Client: The target is a bacterial helix-turn-helix transcriptional regulator, with this sequence: MIRLVLNQYLDKKGITRYELSKRTGIRFQIVDNYYKNKVVRYDSDLLNRMCEALNCDITDLIEYQKDETP

The starting binder is a 125-residue nanobody, numbered sequentially along its chain: QVQLQESGGGLVQPGGSLRLSCAASGLTFSLYDMGWFRQAPGKEREFVAMIDAGGSATDYADSVKGRFTISRDNGKNTVYLQMDSLKPEDTAVYYCAASKGSSDLVAPGMYFDSWGQGTQVTVSS

Folding the sequences together gives this model.
Amino acid sequence: MIRLVLNQYLDKKGITRYELSKRTGIRFQIVDNYYKNKVVRYDSDLLNRMCEALNCDITDLIEYQKDETP
Amino acid sequence: QVQLQESGGGLVQPGGSLRLSCAASGLTFSLYDMGWFRQAPGKEREFVAMIDAGGSATDYADSVKGRFTISRDNGKNTVYLQMDSLKPEDTAVYYCAASKGSSDLVAPGMYFDSWGQGTQVTVSS
Repeated sequence: MIRLVLNQYLDKKGITRYELSKRTGIRFQIVDNYYKNKVVRYDSDLLNRMCEALNCDITDLIEYQKDETP
Repeated sequence: QVQLQESGGGLVQPGGSLRLSCAASGLTFSLYDMGWFRQAPGKEREFVAMIDAGGSATDYADSVKGRFTISRDNGKNTVYLQMDSLKPEDTAVYYCAASKGSSDLVAPGMYFDSWGQGTQVTVSS
């Protein structure tokens, strides 16, 4: 499944959702939705802004975990 | 004209509690994200907590997580900061701040553009 790991990244780096909202210009409510994995459709512009603001790669913020079949 | 007035500051012993209030006027309060900041002598102003216009999204500085709780009452145009388990390092002037929300997902400019005058919180034995 595809899921955001923004929460893990921000918590590890000690970056608040407020700070990310400030850096990116993204509304705080929207940053919080990404942080809480409440987003069903991902906006590529918002993800790009987050990567630029965090100076990270998209793979730091989103992952694909394949279904595990033994 | 947005006006913000903080109250509830004072002197408290370590481990004690205070509840700050911020009354807002000159705005449609339900459209504003609200925040609390603090500034200790000789230090830069720092983020403490914020709550979105709808009240469902909150965030806190790591230094206050689990001890402080932000809330809002849109019927009273008031945002609160409940401060528990206070420590000497919490001593600062606490400021209320407001940011008008936008219909856009992204808004340019300063995030918080309206500020109160501050209320002093002193944690000392």

Where does it sit?

Consultant: On a patch of helix and loop. The binder's framework and CDR2 cover target Tyr18 and Phe28, while CDR3 lies along target Gly25 to Arg27. Every structure and effect here comes from computer prediction, not measurement.

Client: The first candidate is Y111L. Binder Tyr111, in CDR3, has no steady target contact. Is the swap predicted to be affinity-enhancing, affinity-reducing or neutral?

Consultant: Neutral, by prediction. Leucine finds no partner either, so there seems little to lose in this pose. The starting design remains the running best.

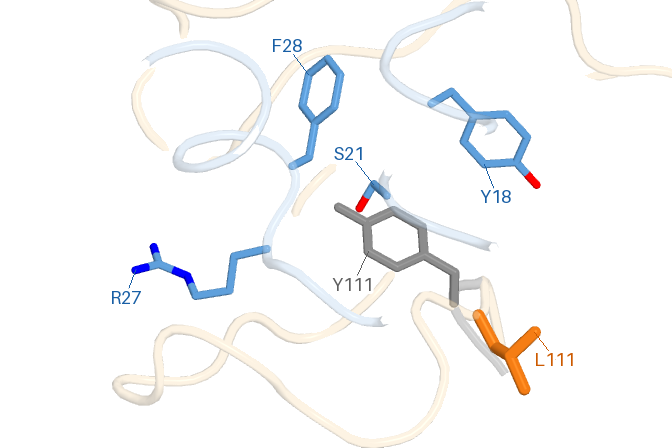
Y111L near target Tyr18, Ser21, Arg27 and Phe28, with the old side chain gray, the new one orange and target residues blue. The close-ups each come from a single predicted structure, whose polar contacts are dashed; only those that persist from model to model count as bonds in the text.

Client: Neighboring Met110 also lacks a steady contact. In the model, does M110Q tighten or loosen the complex?

Consultant: It tightens the modelled complex greatly and becomes the running best. Gln110 only grazes target Lys22, but binder Val106 gains a backbone hydrogen bond with target Gly25, and binder Leu105 shifts from target Ile30 toward Ile26 and Arg49. Replacing a greasy side chain with a polar one may let CDR3 settle differently.

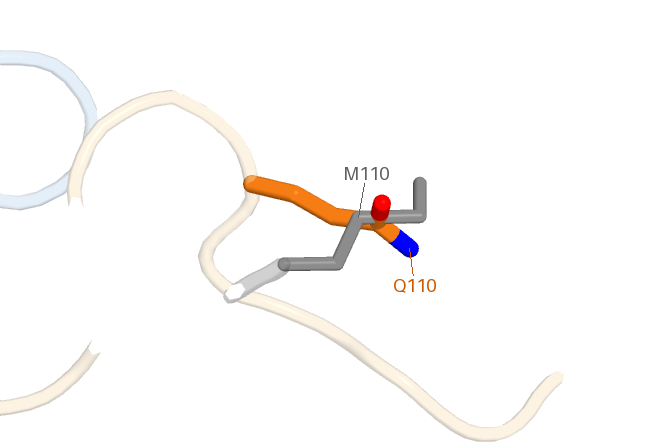
M110Q, with no target residue close enough to draw.

Client: Binder Gly109 shares a backbone hydrogen bond with target Lys22, and Phe112 rests on target Tyr18. Is G109P+F112Y predicted to strengthen or weaken binding?

Consultant: Predicted to weaken it sharply, leaving no reliable pose. Proline lacks a backbone NH and restricts the loop, while tyrosine adds a hydroxyl at an aromatic contact. Either could be responsible.

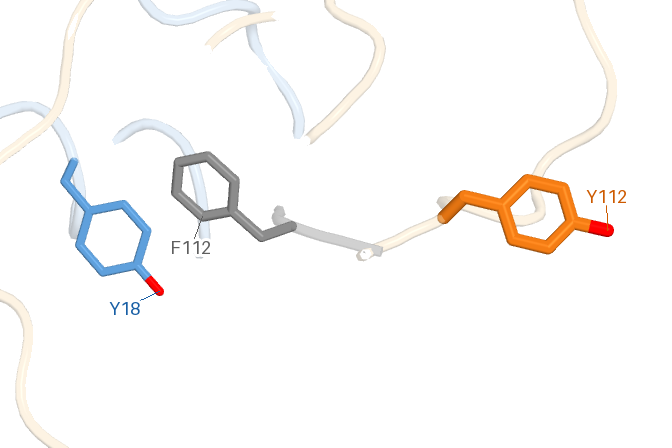
F112Y beside target Tyr18.

Client: Binder Asp104 bonds backbone to backbone with target Arg27 and touches Ile30. With D104L, would the complex be more or less stable?

Consultant: About equally stable in the model, so it isn't kept. Leucine retains both contacts and adds target Leu46. The backbone bond, which either residue can supply, probably matters more than the side chain.

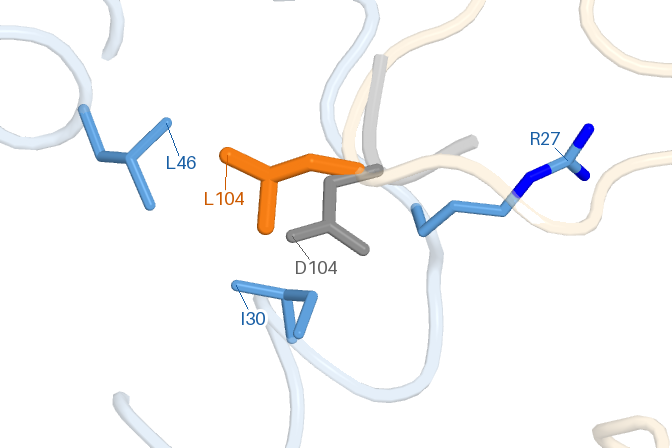
D104L with target Arg27, Ile30 and Leu46.

Client: Binder Ser56, in CDR2, brushes target Gln29 and Lys36. Tyr111 now lies against target Ser21, Lys22, Arg27 and Phe28, hydrogen-bonding to Phe28's backbone. Judge S56Y+Y111P: does predicted binding drop?

Consultant: Yes, it drops steeply. Tyr56 merely skims target Lys36, and Pro111 sits on target Tyr18 and Lys22 without the hydrogen bond. The pair doesn't reveal which swap is costly.

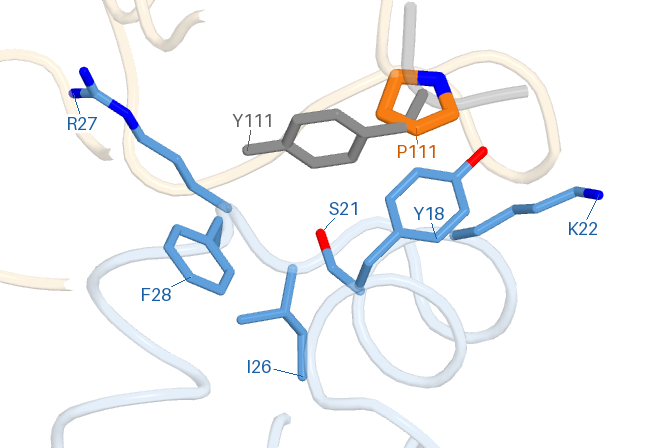
Y111P among target Tyr18, Ser21, Lys22, Arg27 and Phe28.

Client: Binder Leu105 nestles against target Ile26 and Arg49. How would you classify L105Q's predicted effect on affinity?

Consultant: Predicted neutral, and not kept. Glutamine holds no steady contact, which suggests leucine's packing is dispensable in this design.

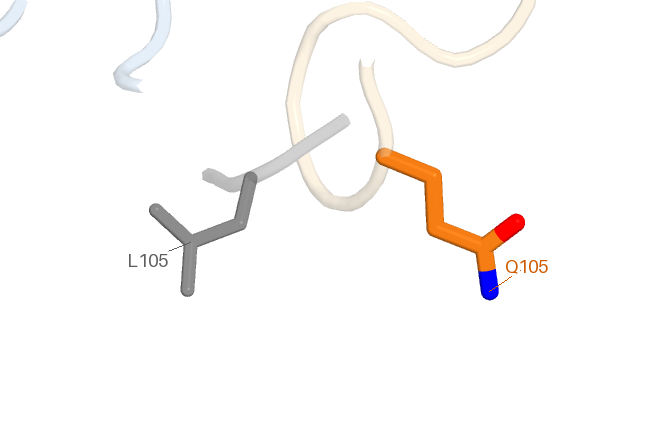
L105Q, with no target residue within drawing range.

Client: Binder Asp59, in CDR2, forms a salt bridge with target Arg17, hydrogen-bonds to the backbone of Arg17 and Tyr18, and touches Phe28. Tyr111 still bonds to target Phe28. Does D59L+Y111W tighten or loosen the modelled complex?

Consultant: It loosens it severely, and no dependable pose emerges. Leucine cannot replace the carboxylate's charge or hydrogen bonds, and tryptophan may not fit tyrosine's space. Their effects can't be separated.

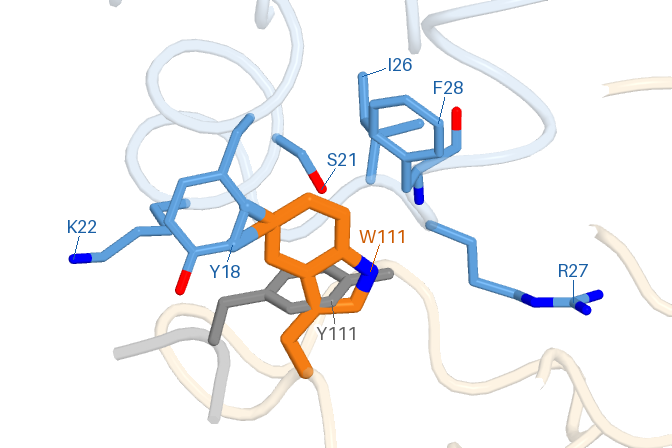
Y111W among target Tyr18, Ser21, Lys22, Arg27 and Phe28.

Client: Binder Val106 touches target Gly25 and bonds to its backbone. Is V106F predicted to strengthen or weaken binding?

Consultant: Predicted to strengthen it, making this the running best. Phenylalanine keeps the bond and extends over target Ile26 and Arg27, while binder Ser56 gains a hydrogen bond to target Gln29. With no side chain, Gly25 plausibly leaves room for a flat ring.

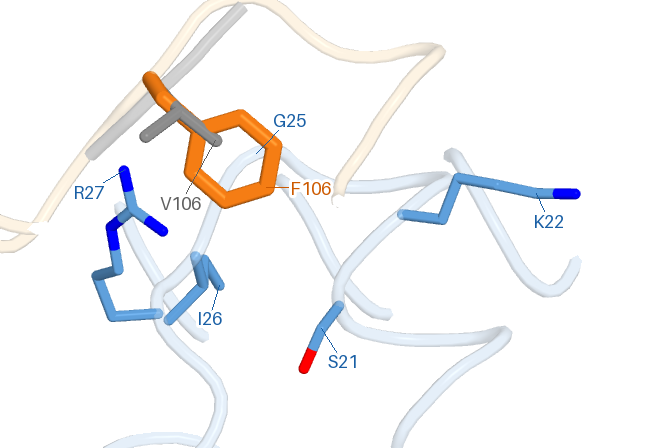
V106F with target Ser21, Lys22, Gly25, Ile26 and Arg27.

Client: Binder Ser99, in CDR3, hydrogen-bonds to target Arg27, and Phe106 covers Gly25 to Arg27. Would S99D+F106Y make the complex more or less stable?

Consultant: Much less stable, as modelled. Asp99 gains a salt bridge with target Arg27, but Tyr106 leaves Gly25 to hydrogen-bond with target Asp43 and lie against Asp45, Leu46 and Arg49. These attractive contacts may come at the cost of displacing the loop, though neither swap is isolated.

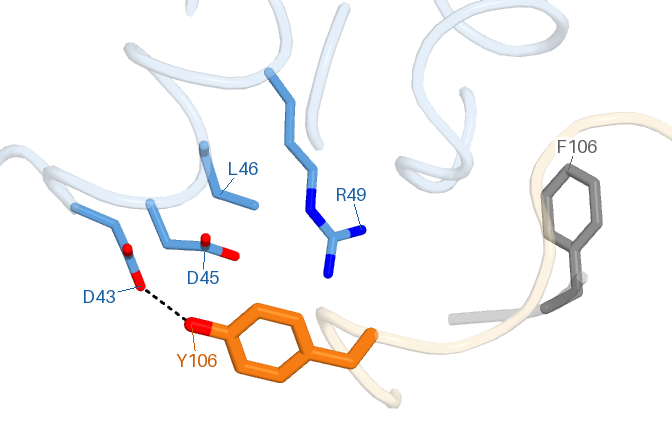
F106Y with target Asp43, Asp45, Leu46 and Arg49.

Client: Binder Ser56 bonds to target Gln29, while Tyr111 contacts target Tyr18, Ser21, Arg27 and Phe28. Does predicted binding drop with S56W+Y111G?

Consultant: Yes, drastically, and the pose becomes uncertain. Tryptophan puts bulk at a small polar contact, and glycine removes a well-packed ring. Either might upset the fit.

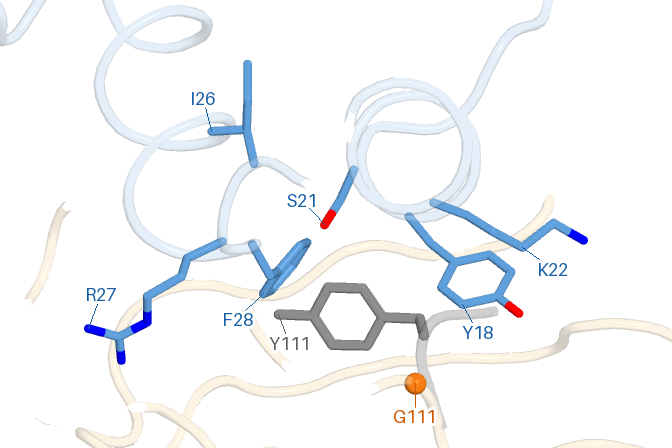
Y111G among target Tyr18, Ser21, Lys22, Arg27 and Phe28.

Client: Binder Ser102, in CDR3, has no lasting target contact. Is S102D's computed effect affinity-enhancing, affinity-reducing or neutral?

Consultant: Neutral in the computation, so the running best stands. Aspartate also finds no partner, and an unpaired charge apparently adds nothing.

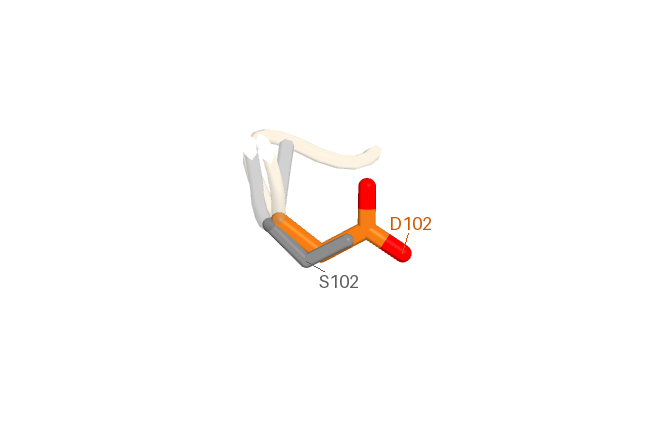
S102D, with no target residue near enough to show.

Client: Binder Tyr111 still has its packing and its hydrogen bond to target Phe28. In the model, does Y111Q alone tighten or loosen the complex?

Consultant: It loosens the modelled complex markedly. Glutamine only brushes target Lys22, and binder Ser99, Lys100 and Ser103 all lose hydrogen bonds to target Arg27. In this design, the ring seems to brace that arrangement.

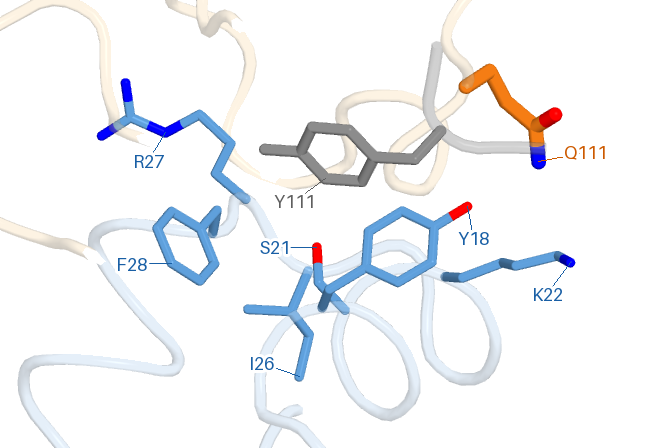
Y111Q among target Tyr18, Ser21, Lys22, Arg27 and Phe28.

Client: Binder Ala107 has no steady contact now, and Tyr111 sits as before. Is A107E+Y111P predicted to strengthen or weaken binding?

Consultant: Predicted to strengthen it, and both swaps enter the running best. Glu107 finds no steady partner, while Pro111 rests on target Tyr18 and Lys22. Target Arg27 trades those three bonds for the backbones of binder Leu31 and Ser102, and binder Gln110 hydrogen-bonds to target Tyr18. Proline may stabilize another loop shape, but it fared badly alongside S56Y in an earlier design, and neither swap can take sole credit.

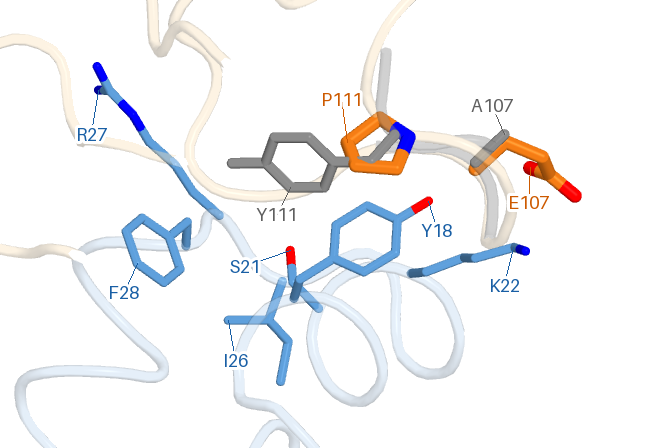
A107E+Y111P with target Tyr18, Ser21, Lys22, Arg27 and Phe28.

Client: Binder Gly101, in CDR3, makes no steady target contact. With G101A, would the complex be more or less stable?

Consultant: Far less stable in the prediction. Alanine just grazes target Arg27, which loses its bonds to binder Leu31 and Ser102 and its salt bridge with binder Asp33. Even a methyl group may crowd the arginine or disfavor a turn that glycine allows.

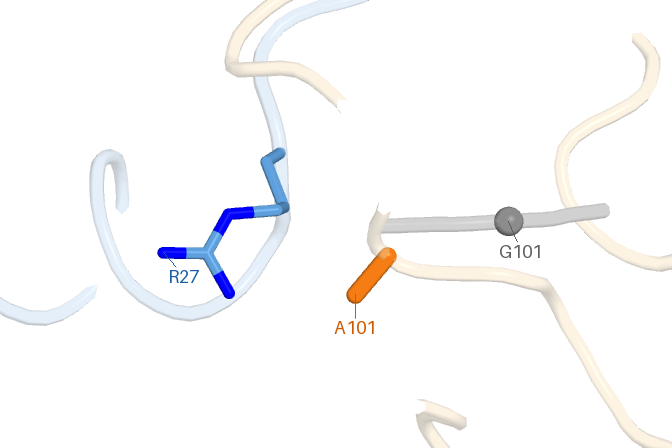
G101A beside target Arg27.

Client: Binder Pro108 leans on target Thr24. Judge P108S: does predicted binding drop?

Consultant: Yes, heavily. Serine hydrogen-bonds to the backbone of target Lys22 and Arg23, but binder Leu31 and Ser102 let go of target Arg27, and Ser56 of target Gln29. Proline's rigidity probably outweighs the new bonds.

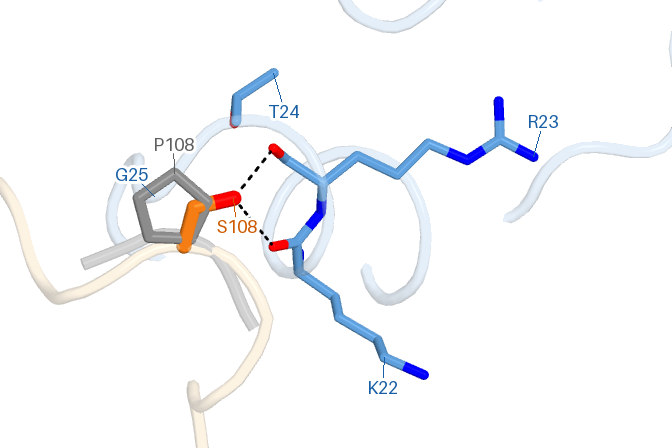
P108S with target Lys22, Arg23, Thr24 and Gly25.

Client: Binder Asp33, in CDR1, pairs with target Arg27, and Asp52, in CDR2, touches target Phe28 and Gln29. How do you classify D33L+D52T?

Consultant: Predicted to be strongly affinity-reducing, with no trustworthy pose. Removing arginine's countercharge is a plausible cause, but branched threonine could also fit poorly.

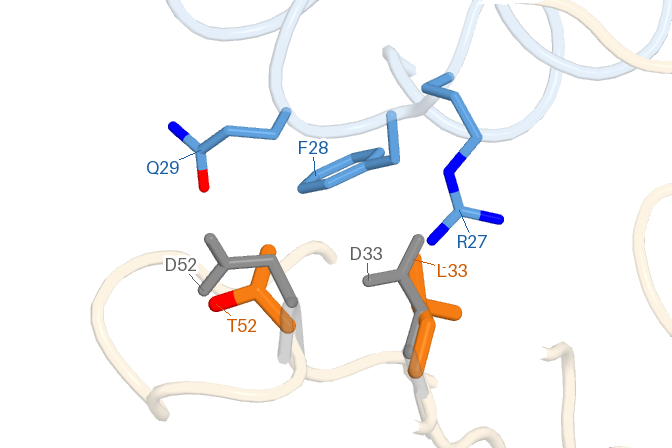
D33L+D52T with target Arg27, Phe28 and Gln29.

Client: Binder Asp59 still grips target Arg17 and Tyr18, and Leu105 meets target Ile26 and Arg49. Does D59I+L105V tighten or loosen the modelled complex?

Consultant: It loosens it greatly, again without a credible pose. Since position 105 tolerated glutamine earlier, I suspect the lost carboxylate, although Asp59 is never swapped alone.

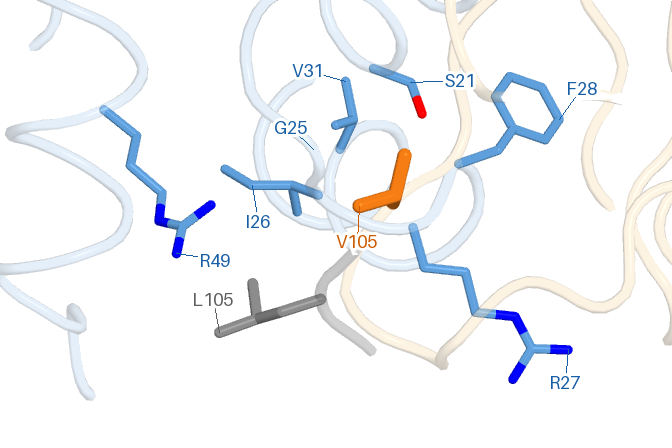
L105V near target Gly25, Ile26, Arg27 and Arg49.

Client: Starting from that same Leu105 packing, is L105F predicted to strengthen or weaken binding?

Consultant: Predicted to weaken it considerably. The ring keeps target Ile26 and Arg49 and adds Leu46, but binder Ser56 and Gln110 lose their hydrogen bonds to target Gln29 and Tyr18. Extra bulk may nudge the binder out of position.

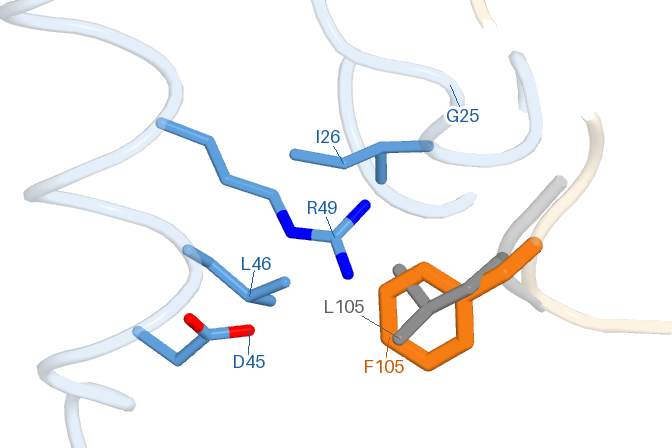
L105F with target Gly25, Ile26, Asp45, Leu46 and Arg49.

Client: Which design is best overall?

Consultant: The one carrying V106F+A107E+M110Q+Y111P, predicted to bind far better than the start, with a confidently modelled interface. Its sequence is: QVQLQESGGGLVQPGGSLRLSCAASGLTFSLYDMGWFRQAPGKEREFVAMIDAGGSATDYADSVKGRFTISRDNGKNTVYLQMDSLKPEDTAVYYCAASKGSSDLFEPGQPFDSWGQGTQVTVSS

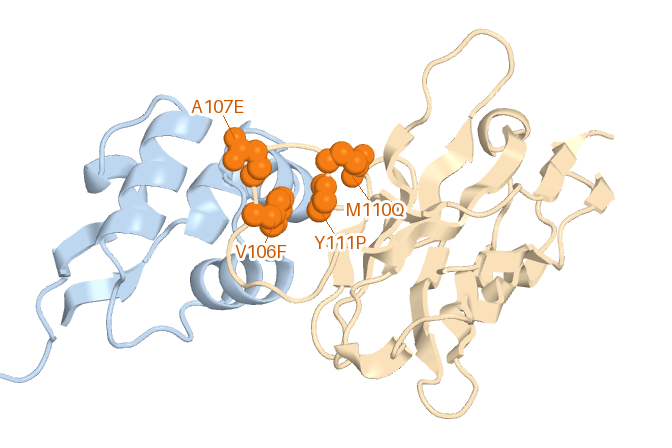
The final complex, with the target pale blue, the binder pale orange and the side chains that differ from the start as orange spheres.

Client: What does this target want from a binder?

Consultant: The predictions favor surrounding target Tyr18 with nonpolar side chains, here binder Phe37, Phe47, Met50, Pro111 and Phe112, plus a hydrogen bond from Gln110. They favor keeping binder Asp59 and Asp33 opposite target Arg17 and Arg27, and a small polar residue at binder 56, though that evidence comes from paired swaps.

In CDR3, they favor backbone bonds to target Lys22, Gly25 and Arg27, with phenylalanine at binder 106 over Gly25 and Ile26. Loop shape appears crucial: keep Gly101 and Pro108, and take Pro111 together with Glu107. They disfavor an aromatic ring at 105, glutamine in place of a well-packed Tyr111, and new contacts gained at the expense of the hydrogen bonds around target Arg27.